Engineer: The target is SdhE, an FAD assembly factor from Orientia, and the site is a mostly helical patch of its surface. My binder is a nanobody, numbered sequentially along the chain rather than by an antibody scheme.

Target sequence: MNKDEKQRIIKRLIYRATYRGCKESDLLLSQFLSKHLEFLSDKELLDFALILDCDDKDIYEWTTNKKPSPKHLNKKLISMLKSINTV

Starting nanobody: QVQLVESGGGLVQPGGSLRLSCAASGFTDSSNVMYWVRQPPGKGLEWVSGIFAKRGIEIYADSVEGRFTIIRDNDKKMVYLQMTSLKTEDTAVYYCAKGPFFAPPRGMEYEGQGTQVTVSS

Predicted starting complex, target first:
Amino acid sequence: MNKDEKQRIIKRLIYRATYRGCKESDLLLSQFLSKHLEFLSDKELLDFALILDCDDKDIYEWTTNKKPSPKHLNKKLISMLKSINTV
Amino acid sequence: QVQLVESGGGLVQPGGSLRLSCAASGFTDSSNVMYWVRQPPGKGLEWVSGIFAKRGIEIYADSVEGRFTIIRDNDKKMVYLQMTSLKTEDTAVYYCAKGPFFAPPRGMEYEGQGTQVTVSS
């Protein structure tokens, strides 16, 4: 992935994470990106985009251990999201 | 407490340049994203640009990409916004901010004074 493509993906991820319309989701997902985004691989950036395609309620339930995340989602990223939710 | 002080604003003609500065005082280690937002007259806050702490990834709003450059100097604890090819639409009070996010969350208020940029003939 070239620099320009990567920059467009990153900007879109930030936008999608920050402006979901639910305060708790906005905070969780934007905090994740602020902490981890610069260390994510190209594959992990694309895998995070798949997580952002999911409903906020599902993301909340996966990251608070109310139900298991789907097998097609990157488990490392889900685990990292869980660590943001811990106070 | 971290204090952020913006400076470098002024009156400039369209096509002109300015360099804004943000001094980060008090115990900022460099683990946070730093970013610029602006508030045009009579409008809400608009995210402008952000820069990551460690690898220095720079992100820009579409409206400023190619014209603005965000610069981070961790040794001096400074963040800059180099603005070129300024347009009247860039007129706003500019604020710098520190993460954990790139854009202002809902209900967030900026405590700094900001720095006024006015682009006018």

Analyst: All the structures and binding outcomes here are computed predictions, not measurements. In the starting model, the binder's F52 rests against target S34, L37 and E38, while its K54 and R55 make backbone hydrogen bonds to E38. The binder loop from P100 to A103 lies across target I14, Y19, L27, S30 and Q31. Salt bridges join binder D62 to target K11 and binder R106 to target D26.

Engineer: Would ordering F52→W give me a better binder than I have now?

Analyst: No, a worse binder is predicted. The phenylalanine fits against target S34, L37 and E38, but the tryptophan variant cannot be placed reliably. The larger ring may be hard to accommodate in these surroundings, though there are no new contacts to confirm that.

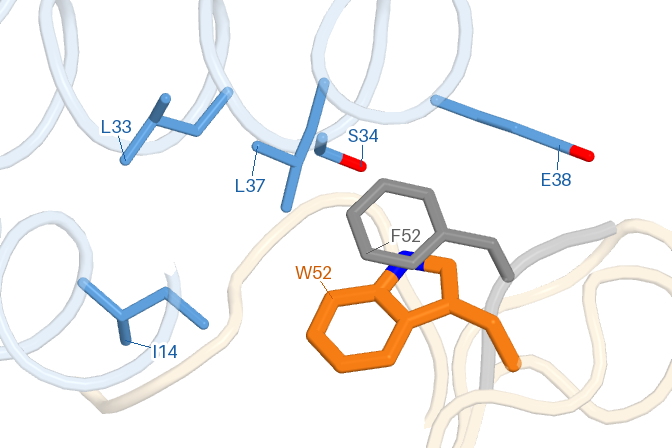
F52→W near target I14, L33, S34, L37 and E38, with the old side chain gray, the new one orange and target residues blue. Throughout, dashed lines are the polar contacts of just the one model drawn; the text follows the consensus of the predictions, so the two can differ.

Engineer: Give a verdict on F52→W + F102→G: tighter, looser, or same binding?

Analyst: Far looser, by prediction, and with no dependable pose. Glycine removes the ring that binder F102 sets against target I14. Since this fares worse than F52→W alone, losing that hydrophobic contact or loosening the loop probably adds to the damage.

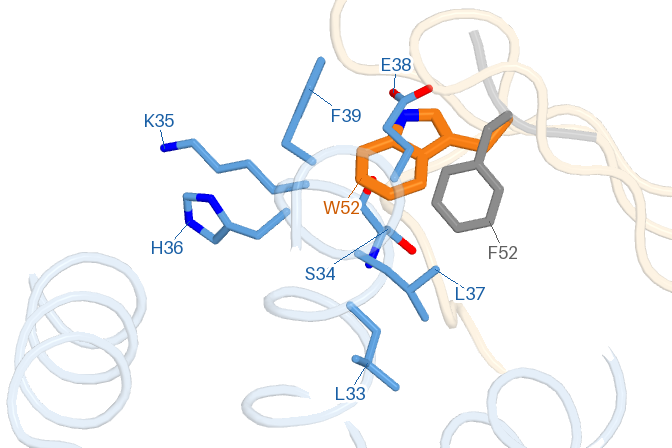
F52→W, with the variant laid onto the earlier pose near target S34, L37 and E38.

Engineer: Does F52→H + P100→S reduce binding to the target?

Analyst: Yes, it sharply reduces predicted binding. Histidine puts a smaller, more polar ring where F52 meets target L37, and serine replaces the rigid proline beside target Q31. The variant's placement is uncertain, and the two effects cannot be separated.

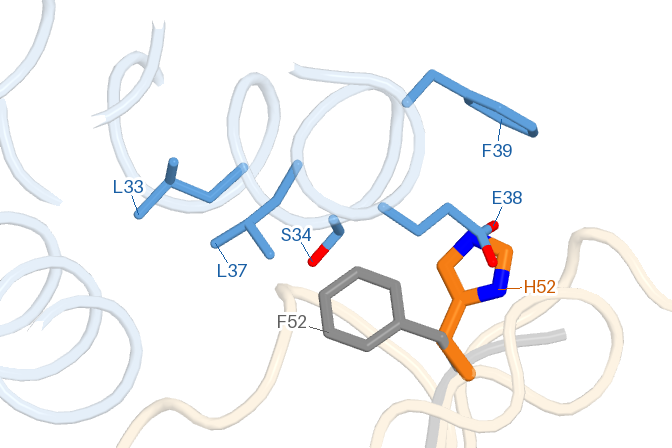
F52→H, with the variant superimposed on the earlier pose beside target S34, L37 and E38.

Engineer: Would F101→V + R106→K give me a better binder?

Analyst: No, an equivalent one is expected. Valine keeps the contact with target S30 but no longer reaches L27. Lysine finds no lasting partner, so the salt bridge to target D26 goes. Either those contacts matter little or the mutations offset each other. Neither is carried forward.

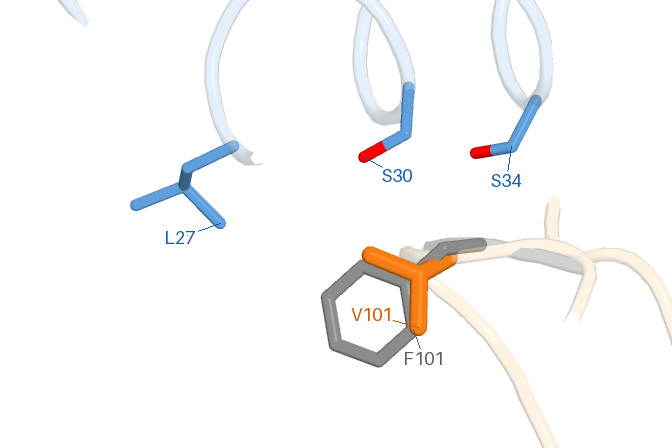
F101→V beside target L27, S30 and S34.

Engineer: What is the verdict on E58→H: tighter, looser, or the same?

Analyst: The same, as modelled. Both residues hydrogen-bond to target Q7 through the backbone, which plausibly makes this swap easy to tolerate. The starting design remains the current lead.

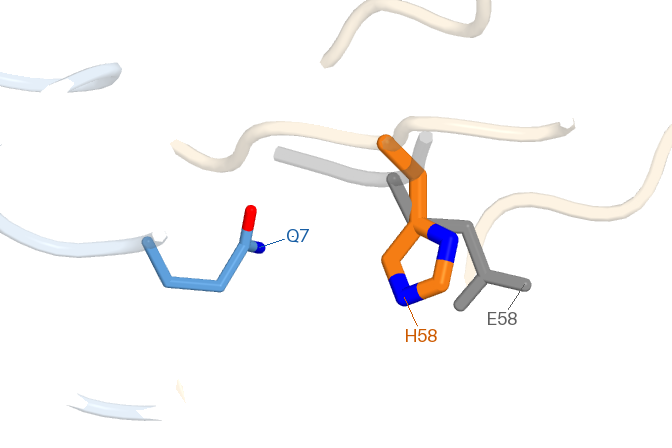
E58→H next to target Q7.

Engineer: Does R55→G reduce binding?

Analyst: No, predicted binding holds. Arginine lies against target E38 and F39 and makes a backbone hydrogen bond to E38, whereas glycine only grazes E38. Meanwhile binder F52 picks up target I14 and binder I57 picks up target L37, which may compensate. The current lead keeps R55.

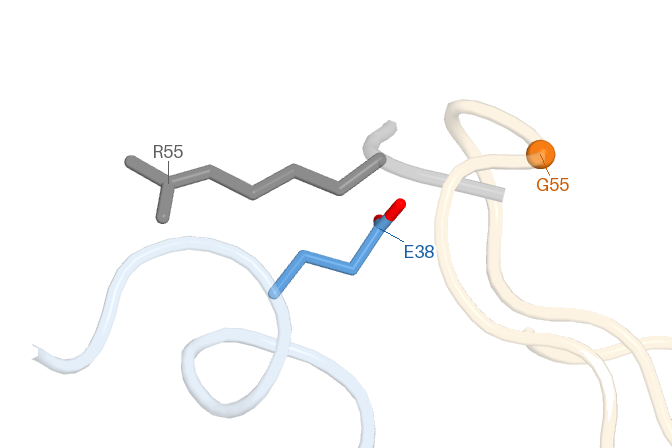
R55→G near target E38, with the old binder laid onto the new pose.

Engineer: Would ordering I57→L improve on what I have?

Analyst: Yes, it is predicted to be a better binder, and it becomes the current lead. Both side chains sit against target E38, so the contacts don't explain the gain. Leucine branches farther from the backbone and may simply fit more comfortably.

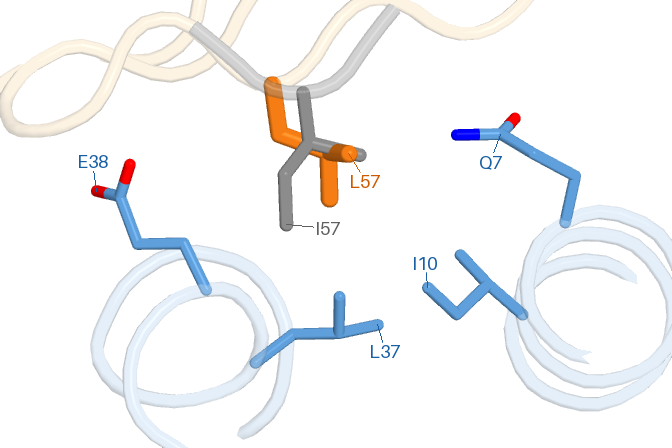
I57→L among target Q7, I10, L37 and E38.

Engineer: Tighter, looser, or the same with V33→I?

Analyst: Looser in the prediction, so V33 stays. Either residue touches target S34, and the added carbon finds no new partner. Crowding is possible, but the contacts show no clear cause.

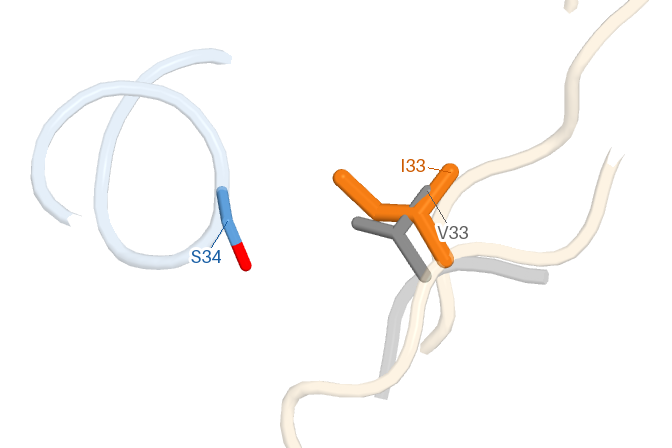
V33→I beside target S34.

Engineer: Does F102→Y reduce binding to the target?

Analyst: Yes, it reduces computed binding. Phenylalanine leans on target I14, while tyrosine gives that up and only brushes T18 and L27. Its hydroxyl may suit that nonpolar spot poorly and displace the ring. Binder L57 gains a contact with target L37, but that is not enough.

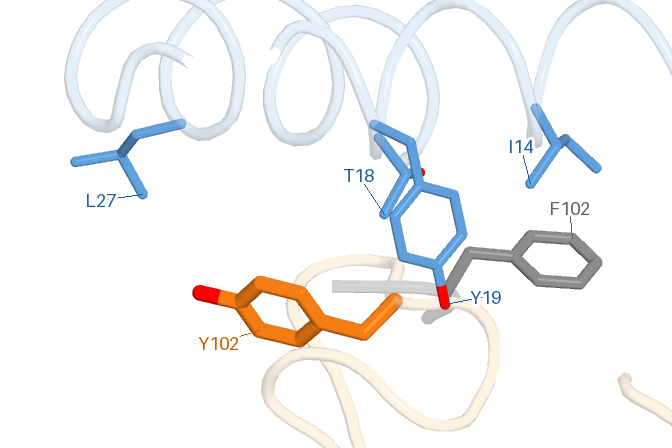
F102→Y among target I14, T18, Y19 and L27.

Engineer: Would A53→P + E58→S be a better binder to order?

Analyst: Yes, a better one is predicted, and both mutations join L57 in the current lead. Binder E58 has only a marginal contact with target Q7 going into this step, whereas S58 makes a backbone hydrogen bond to it. Position 53 hardly meets target E38 before or after, and binder R106 gains a contact with target Y19. Proline may stiffen its loop and serine may ease the backbone's approach, but neither can be credited alone.

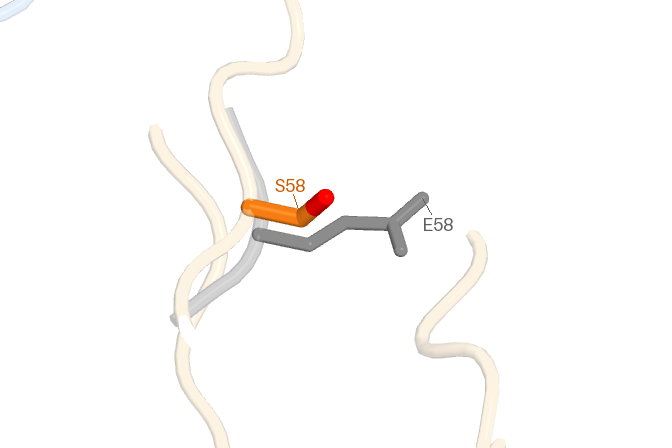
E58→S, with no target residue close enough to be drawn.

Engineer: Give a verdict on G56→R + P100→K.

Analyst: Looser, according to the model. Glycine only skims target E38, while arginine hydrogen-bonds to it and rests on E38 and F39. Lysine trades proline's contact with target Q31 for a backbone hydrogen bond to S34. Despite further gains elsewhere, binder V33 and F52 both lose target S34, and binder R55 loses target F39. The long, charged side chains seem to disturb existing packing.

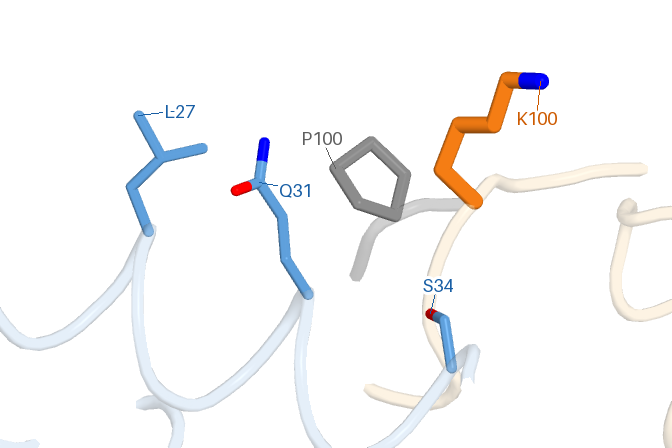
P100→K near target L27, Q31 and S34.

Engineer: Does F52→R + P100→G reduce binding?

Analyst: Yes, predicted binding falls steeply, and no trustworthy pose emerges. Arginine brings a charge where a ring covers target L37, and glycine frees a backbone that proline restrains beside target Q31. Either could be responsible.

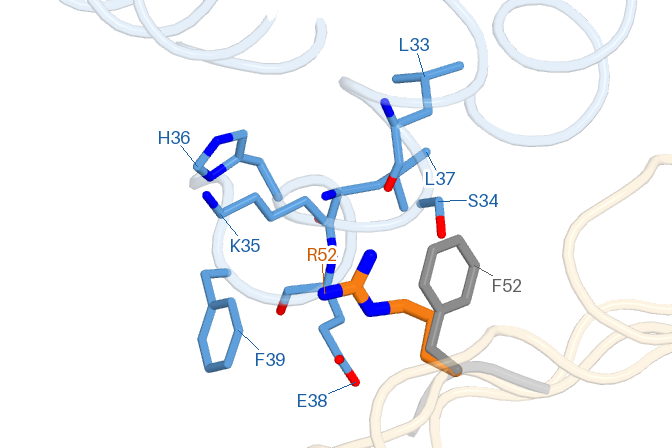
F52→R, with the variant overlaid on the earlier pose by target S34, L37 and E38.

Engineer: Would ordering G56→K give me a better binder?

Analyst: No, a worse one is expected. Lysine gains a backbone hydrogen bond to target E38 and lies against E38 and F39. However, binder R55, I59 and P100 lose target F39, I10 and Q31, respectively. As with arginine, a long side chain at 56 appears to compete with its neighbour for F39. Glycine stays.

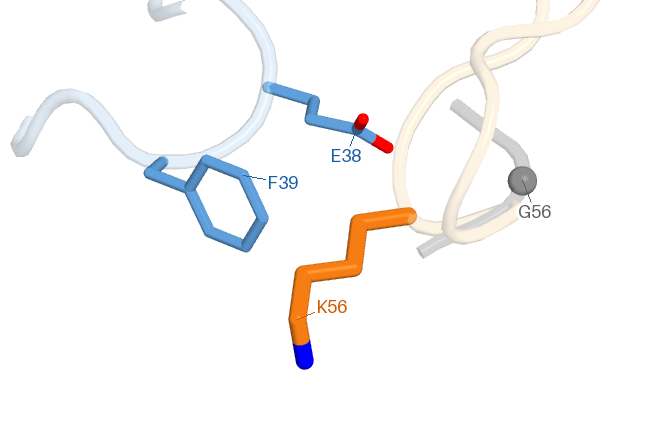
G56→K beside target E38 and F39.

Engineer: And F52→W + P100→L: tighter, looser, or the same?

Analyst: Tighter, as predicted, and both mutations enter the current lead. Tryptophan keeps target L37 and E38, trades S34 for I14, and hydrogen-bonds to the backbone of L33, which phenylalanine's ring cannot do. Leucine exchanges proline's contact with target Q31 for I14, S30 and L33. Binder G56 gains a backbone hydrogen bond to target E38, while binder F101 loses target D26 and L27.

Tryptophan alone is unfavorable in the starting design, so its value appears to depend on context. It may form a hydrophobic cluster with L100 around target I14 and L33, although the mutations already adopted could also matter.

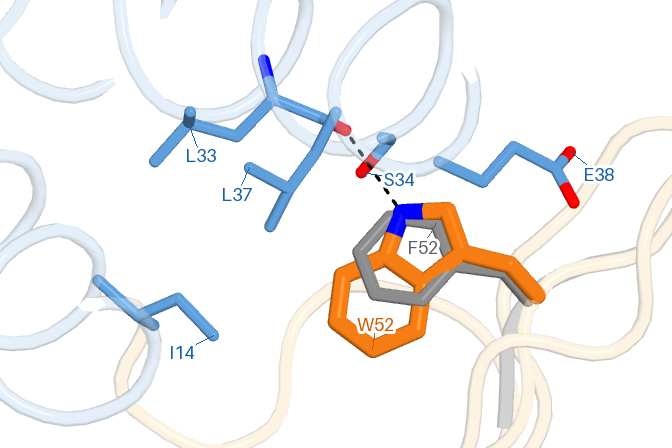
F52→W among target I14, L33, S34, L37 and E38.

Engineer: Does W52→T reduce binding to the target?

Analyst: Yes, it greatly reduces modelled binding. Threonine touches and hydrogen-bonds to target E38, but loses I14, L37 and the bond to the L33 backbone. Binder I59 and Y60 also let go of target Q7. A small polar residue apparently cannot replace the broad ring, so W52 stays.

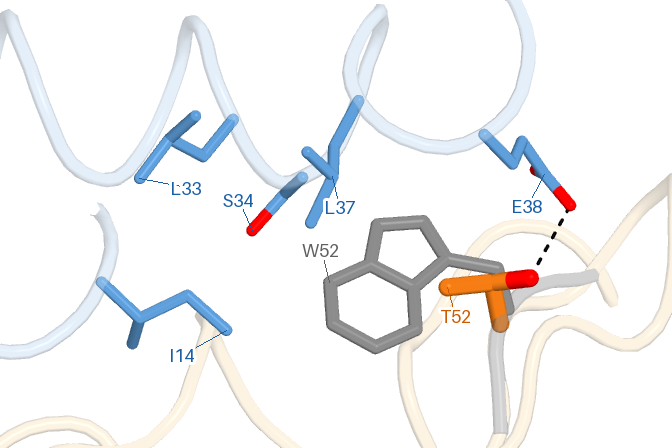
W52→T with target I14, L33, S34, L37 and E38.

Engineer: Would ordering F101→V give me a better binder than I have now?

Analyst: Yes, a better binder is predicted, and it becomes the current lead. F101 has no stable target contact by this step. Valine nestles against target I14, S30, L33 and S34, with backbone hydrogen bonds to S30 and S34. The loop shifts around it: binder L100 moves from target S30 to Q31, binder F102 moves from target I14 to S30, and binder A103 reaches I14.

The compact side chain probably lets the loop sit closer. Its neutral showing earlier comes with R106→K and a different background, and either could account for the difference.

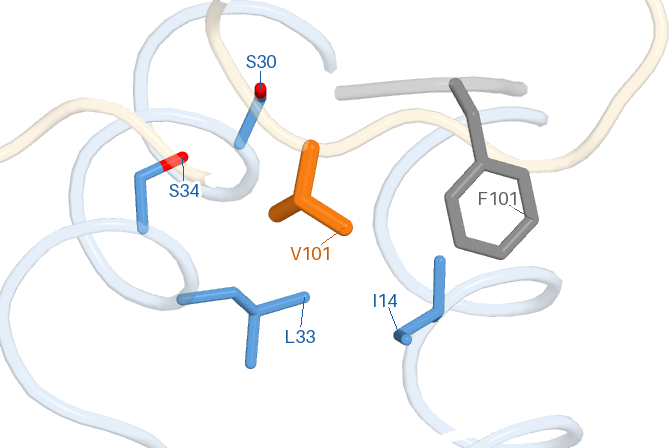
F101→V near target I14, S30, L33 and S34, with the old binder laid onto the new pose.

Engineer: Which design is best overall?

Analyst: The one carrying F52→W + A53→P + I57→L + E58→S + P100→L + F101→V. Its predicted binding is far better than the starting design's, and its interface is modelled with confidence.

Its sequence: QVQLVESGGGLVQPGGSLRLSCAASGFTDSSNVMYWVRQPPGKGLEWVSGIWPKRGLSIYADSVEGRFTIIRDNDKKMVYLQMTSLKTEDTAVYYCAKGLVFAPPRGMEYEGQGTQVTVSS

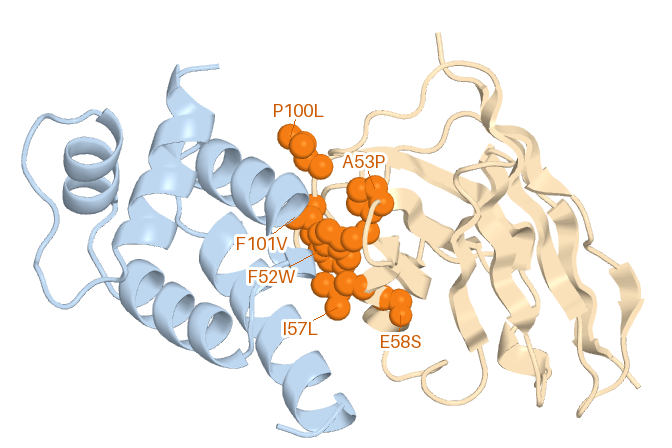
The whole final complex, with the target pale blue, the binder pale orange and side chains that differ from the start as orange spheres.

Engineer: So what does this target want from a binder?

Analyst: The predictions favor hydrophobic cover over target I14, L33 and L37. That comes from a large aromatic at binder position 52, best as tryptophan alongside L100, and a compact valine at 101. Leucine is preferred to isoleucine at 57, valine to isoleucine at 33, and phenylalanine to tyrosine at 102, while P53 and S58 help as a pair.

Around that core, backbone hydrogen bonds tie binder residues 54 to 56 to target E38, binder S58 and Y60 to target Q7, and binder A103 and P104 to target T18 and Y19. Binder D62 and E65 pair with target K11, and binder R106 with target D26, though no step isolates the worth of those salt bridges.

The predictions argue against small or polar residues at 52, long positive side chains at 56 and glycine at 102. Serine, lysine and glycine at 100 appear only in losing pairs, so they are suspect without being individually to blame. Added contacts at the rim are no advantage in these models when they come at the cost of existing packing.